Student: The target is an antibiotic biosynthesis monooxygenase from Methylococcales, with this sequence: MIELHLVLRVPANKTRTMVDALQVLAKSARSVPGCIAVEVYKTVGVPRYICYDEIWESETMLRKMIASSHFSQLASLMELSSEPPDCEFRFISQTCGLDFAERVRGCATD

The starting design is a 78-residue minibinder: SEEEFQDAKKFASPFIDLVEDRLIRRLKVPLAKAEKYRGYLIGAVQNVIDAGDRTQKKLFGAARSAYKALEKRIKEAQ

The two are predicted to dock like this:
């Protein structure tokens, strides 16, 4: 499972504009085979960043997305960031739910 | 489909707004000239619509191609 994580910044009066553009891309991505989830959000505090996350089920599907016009559109929005954007591809070997924490706490009390 | 066309317009409009802002803030284009360039980008999108293309790829492609052409000319003039 791989996460694409983008962090962008725009002037405060352009935040809604960038979010609107990213939300259109998010809608398109959610319909693509291999896309598990897409989220658009803002950080709390100062400075405020706009974040865009895509979760892909496999590297094969991610590589298809990177080669697609969808990623060209994302890259074009990244170019329009007022500060250098951050772009990470996070290769996730495993995820655990709350039961992981419960197991740790059960071991620790014994 | 009509939903796809509305989504394509919803992307192209904010893209053009963000391009105008970049022209002013990063490329230091005077405000009046940036407004003229915004009109050029809108015209490029409208030409694709008038030709009957309604896909996000075509509408965005028109706006982006117009922007990259302007950016190149601006940088060459500096």
């Amino acid at each position: 499972m791989i996460e694409l994580h983008l962090v962008l910044r725009v002037p405060a009066n352009k935040t809604r504009t960038m979010v609107d553009a990213l939300q259109v891309l998010a809608k398109s991505a959610r319909s693509v085979p291999g896309c598990i989830a897409v989220e658009v959000y803002k950080t709390v505090g100062v400075p405020r960043y706009i974040c865009y996350d895509e979760i892909w089920e496999s590297e094969t599907m991610l590589r298809k997305m990177i080669a697609s016009s969808h990623f060209s559109q994302l890259a074009s929005l990244m170019e329009l960031s007022s500060e250098p954007p951050d772009c990470e591809f996070r290769f996730i070997s495993q995820t655990c739910g709350l039961d992981f924490a419960e197991r740790v706490r059960g071991c620790a009390t014994d | 489909s009509e939903e796809e066309f509305q989504d394509a317009k919803k992307f192209a409009s904010p893209f053009i707004d963000l391009v105008e802002d970049r022209l002013i803030r990063r490329l230091k284009v005077p405000l009046a000239k940036a407004e003229k360039y915004r009109g050029y980008l809108i015209g490029a999108v409208q030409n694709v619509i008038d030709a009957g293309d309604r896909t996000q790829k075509k509408l965005f492609g028109a706006a982006r191609s117009a922007y990259k052409a302007l950016e190149k000319r601006i940088k060459e003039a500096q």

Which site does it face?

Tutor: A mostly helical surface, where nonpolar target residues such as Ala21, Val24, Leu77 and Leu80 lie among charged ones such as Lys14, Lys27 and Glu79. The structures, and every verdict on whether a substitution strengthens, weakens or preserves binding, are computed rather than measured.

Student: What does E3Q do in the binder's first helix?

Tutor: It is predicted to be harmless. Glu3 forms a salt bridge with target Lys27, whereas neutral Gln3 only grazes it, so this charge pair seems dispensable. The starting design remains the template, the best design so far, on which each substitution is made.

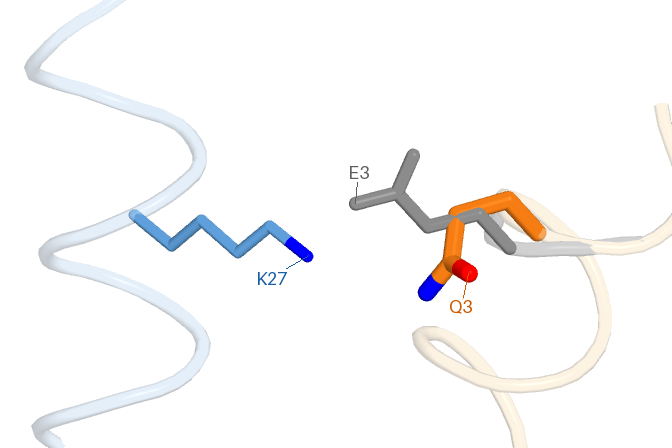
E3Q beside target Lys27, with the old side chain gray, the new one orange and target residues blue. Only one of the repeated predictions is pictured each time, with dashes for its possible hydrogen bonds; the description keeps to bonds found in a majority of the models.

Student: And D7P, one turn along?

Tutor: That design is inferior by the score. Asp7 rests against target Lys27 and forms a salt bridge with it, while the proline variant cannot be placed with confidence. Proline removes the charge and lacks a backbone amide hydrogen, so it may also disturb the helix.

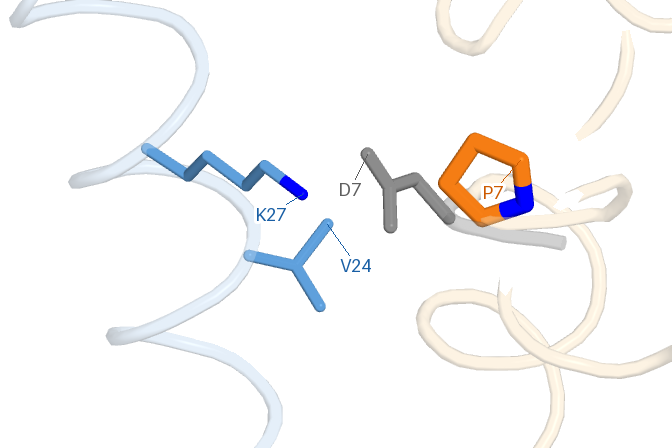
D7P with target Val24 and Lys27.

Student: How does R22Y fare, later in that helix?

Tutor: It is far superior by the score and becomes the template. Arg22 touches target Glu79 and Leu80 and hydrogen-bonds to the Glu79 backbone; Tyr22 keeps only the Leu80 contact. Elsewhere, binder Phe15 gains contact with target Ser76, and binder Arg26 a hydrogen bond to the backbone of target Ser81. An aromatic ring may suit the nonpolar leucine better than a flexible, charged chain does.

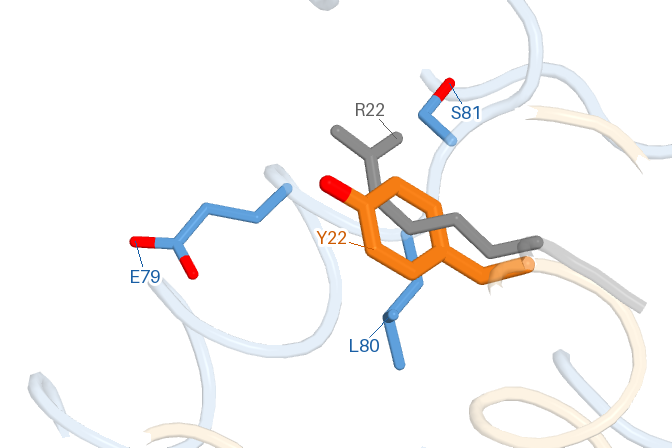
R22Y with target Glu79, Leu80 and Ser81.

Student: What about P30S, in a binder loop?

Tutor: It is predicted to be very damaging. Neither residue has a steady contact with the target, so the interface offers little explanation, although binder Pro14 loses touch with target Thr17. Perhaps the rigid Pro30 holds the loop in a shape that positions the helices.

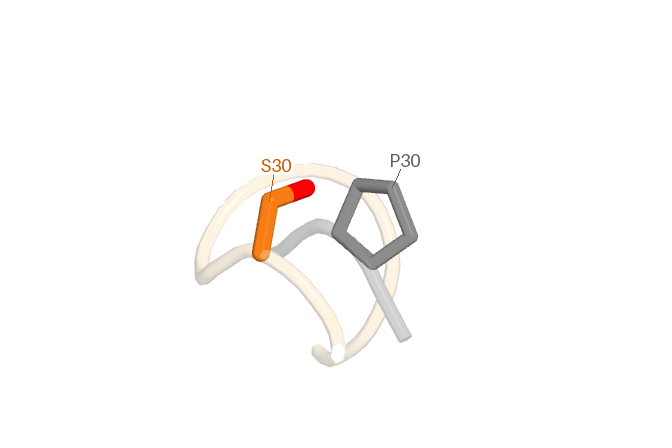
P30S, with no target residue near enough to draw.

Student: And Y67H, in the third helix?

Tutor: By the model, this design is much less likely to bind. Tyr67 hydrogen-bonds to target Glu79 and leans on target Leu80; with histidine, no reliable arrangement emerges. The shorter, more polar ring may be unable to serve both roles.

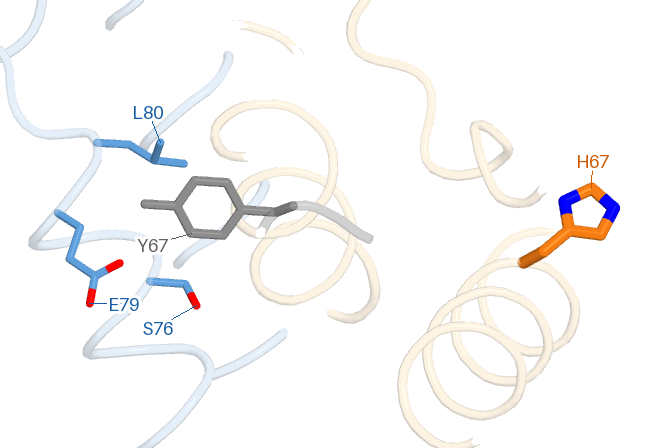
Y67H laid onto the template's pose, with target Ser76, Glu79 and Leu80.

Student: What happens with Q56H, in the same helix?

Tutor: It is predicted to be tolerated, and the template stays. Gln56 hydrogen-bonds to target Ser28 in the template, while His56 finds no lasting partner. That bond apparently contributes little.

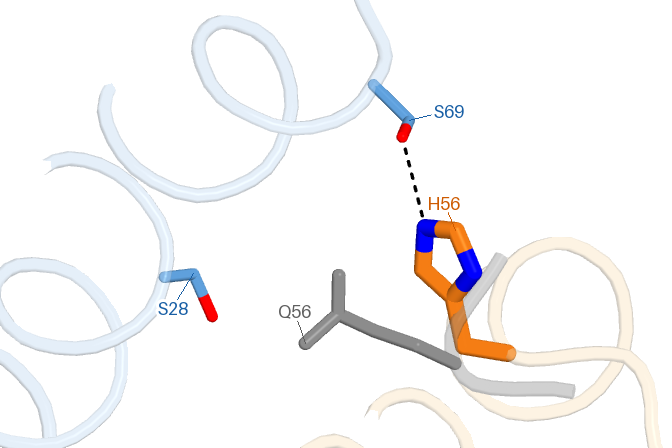
Q56H with target Ser28 and Ser69.

Student: Back in the first helix, what does L18V do?

Tutor: It is predicted to be very harmful. Leu18 nestles against target Thr17 and Met18, and with valine the binder's placement becomes uncertain. Valine is also nonpolar, but it is shorter and branches near the backbone, which may cost both reach and helix stability.

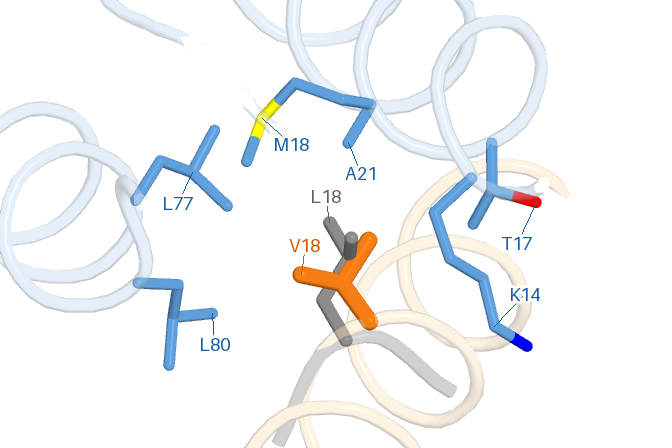
L18V with target Thr17, Met18 and neighboring residues.

Student: And F11S?

Tutor: The design is less likely to bind, by the model. Phe11 spreads across target Ala21, Val24, Leu25, Gln73 and Leu77, whereas Ser11 reaches only Val24. Binder Glu3 and Asp7 also lose their salt bridges to target Lys27. Binder Phe60 picks up target Val24 and Leu77, and binder Arg64 meets target Gln73, but these gains seem not to replace a large ring on a mostly nonpolar patch.

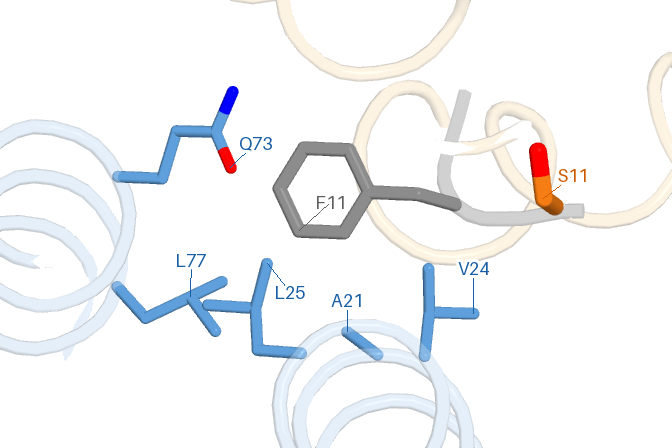
F11S with target Ala21, Val24, Leu25, Gln73 and Leu77.

Student: How does F15Y compare?

Tutor: It is about level by the score, so Phe15 stays. Both rings lie against target Ser76 and Leu80, which suggests that the added hydroxyl fits without offering anything useful.

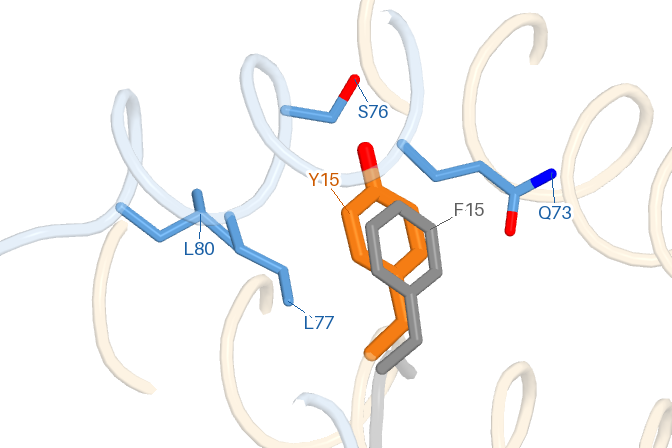
F15Y with target Gln73, Ser76, Leu77 and Leu80.

Student: What about L18E?

Tutor: This design is far inferior by the score. Where Leu18 sits against target Thr17 and Met18, glutamate leaves the complex without a dependable predicted structure. Burying a charge there is probably costly. Taken with valine, it suggests that the position needs both leucine's shape and its nonpolar character.

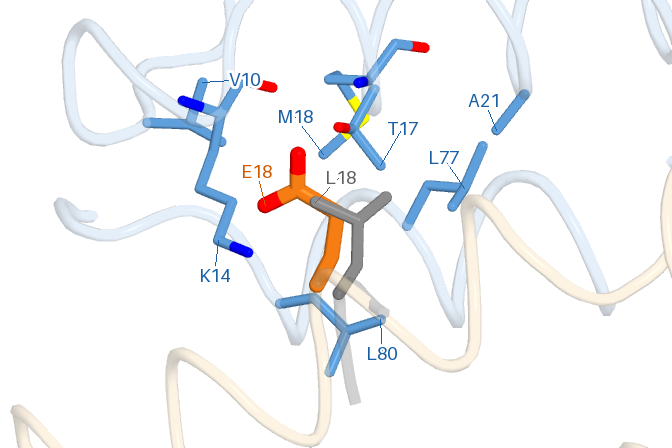
L18E laid onto the template's pose, with target Thr17, Met18 and neighboring residues.

Student: And P14L, also in the first helix?

Tutor: It is predicted to be advantageous, and joins R22Y in the template. Leu14 meets the same target residues as Pro14: Thr17, Asp20 and Ala21. Binder Lys10 now reaches target Val24 and binder Lys57 reaches target Ser69, while binder Arg26 loses its hydrogen bond to target Ser81. Leucine may cover the patch more fully, or allow a more regular helix.

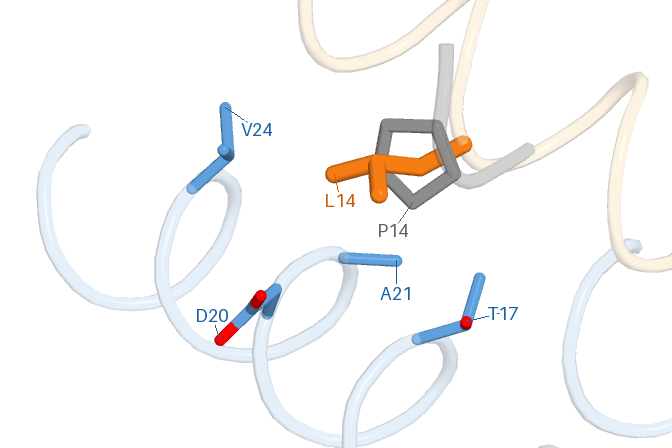
P14L with target Thr17, Asp20, Ala21 and Val24.

Student: What does N47E do in the second helix?

Tutor: It is predicted to be harmless, but is not carried forward. Neither Asn47 nor Glu47 steadily touches the target, so the new charge has no evident partner there.

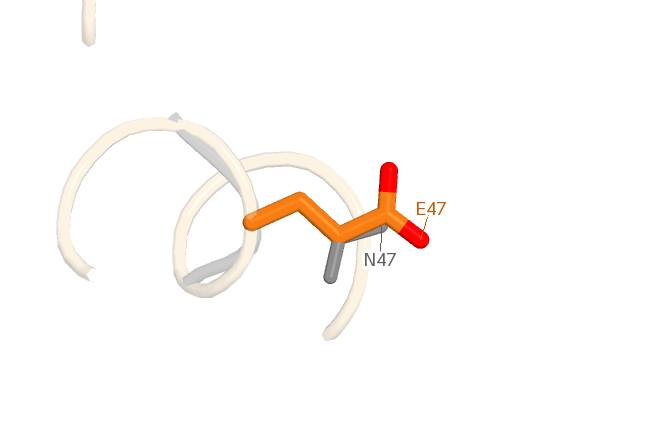
N47E, with no target residue close enough to show.

Student: And K36L?

Tutor: The design is about as likely to bind, by the model, and Lys36 stays. This second-helix position makes no consistent target contact with either side chain, which may be why trading charge for hydrophobicity matters little.

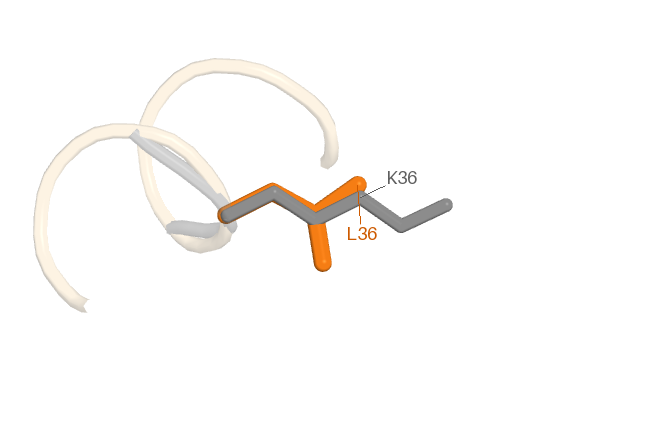
K36L, with no target residue within drawing range.

Student: How about V45A?

Tutor: It is predicted to be tolerated, leaving the template unchanged. Neither valine nor alanine engages the target steadily, and the second helix appears to accept the smaller side chain.

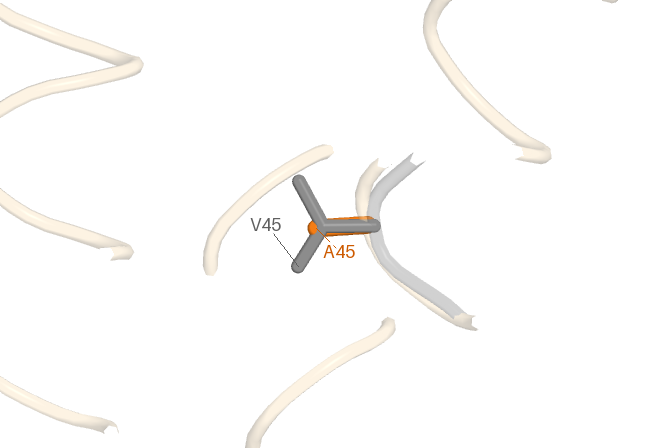
V45A, with no target residue near enough to appear.

Student: What comes of F15W?

Tutor: The score puts it about even with the template, which keeps Phe15. Trp15 covers target Ser76 and Leu80 just as phenylalanine does. Binder Asp7 gains packing against target Lys27, while binder Lys57 leaves target Ser69. As with tyrosine, a larger aromatic side chain seems to fit without benefit.

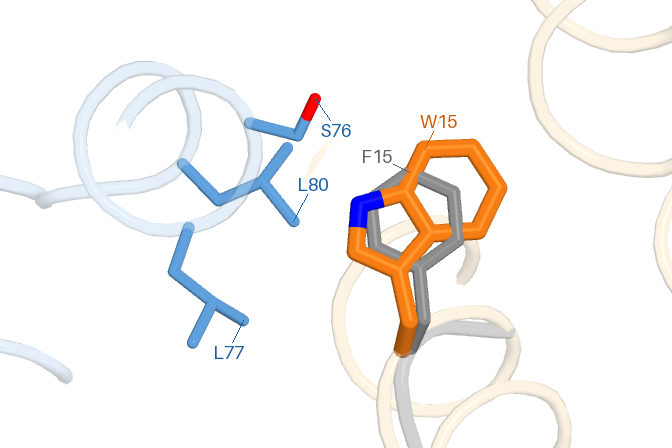
F15W with target Ser76, Leu77 and Leu80.

Student: And R26N, late in the first helix?

Tutor: It is predicted to be harmless, and is not adopted. In this template Arg26 only brushes target Ser81, and Asn26 makes no persistent contact, so there is probably little to lose.

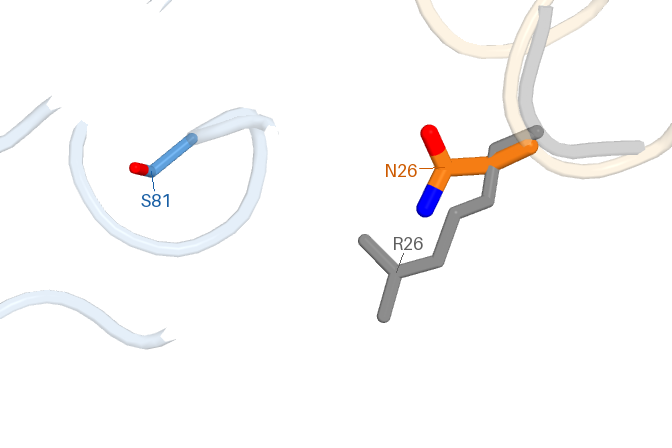
R26N with target Ser81.

Student: Which design is best overall?

Tutor: The one carrying P14L/R22Y, which is far superior to the start by the score and has a confidently predicted interface. Its sequence is: SEEEFQDAKKFASLFIDLVEDYLIRRLKVPLAKAEKYRGYLIGAVQNVIDAGDRTQKKLFGAARSAYKALEKRIKEAQ

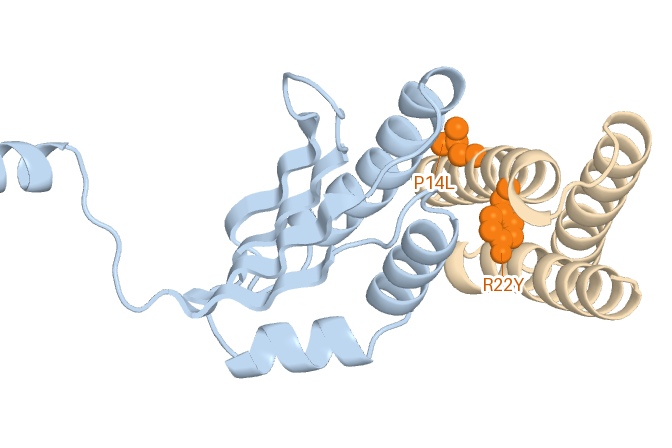
The whole final complex, with the target pale blue, the binder pale orange and the P14L/R22Y side chains as orange spheres.

Student: So what does this target want from a binder?

Tutor: The predictions favor a broad, mostly nonpolar face on the binder's first helix. That means a large ring, Phe11, over the patch around target Val24 and Leu77; Leu14 and Leu18 around target Thr17; and Tyr22 against target Leu80. Binder position 15 accepts phenylalanine, tyrosine or tryptophan about equally.

Around that face, the final model has salt bridges from binder Glu3 and Asp7 to target Lys27, from binder Asp17 to target Lys14, and from binder Arg64 and Lys68 to target Glu79. Not every polar contact seems essential, since those of binder Glu3 and Gln56 can each go at little predicted cost.

The predictions also favor keeping binder Pro30 and Tyr67, although neither is among the final design's steady contacts. They argue against proline at binder positions 7 and 14, a small polar residue at 11, and a shorter or charged one at 18. The substitutions tried in the second helix make little predicted difference.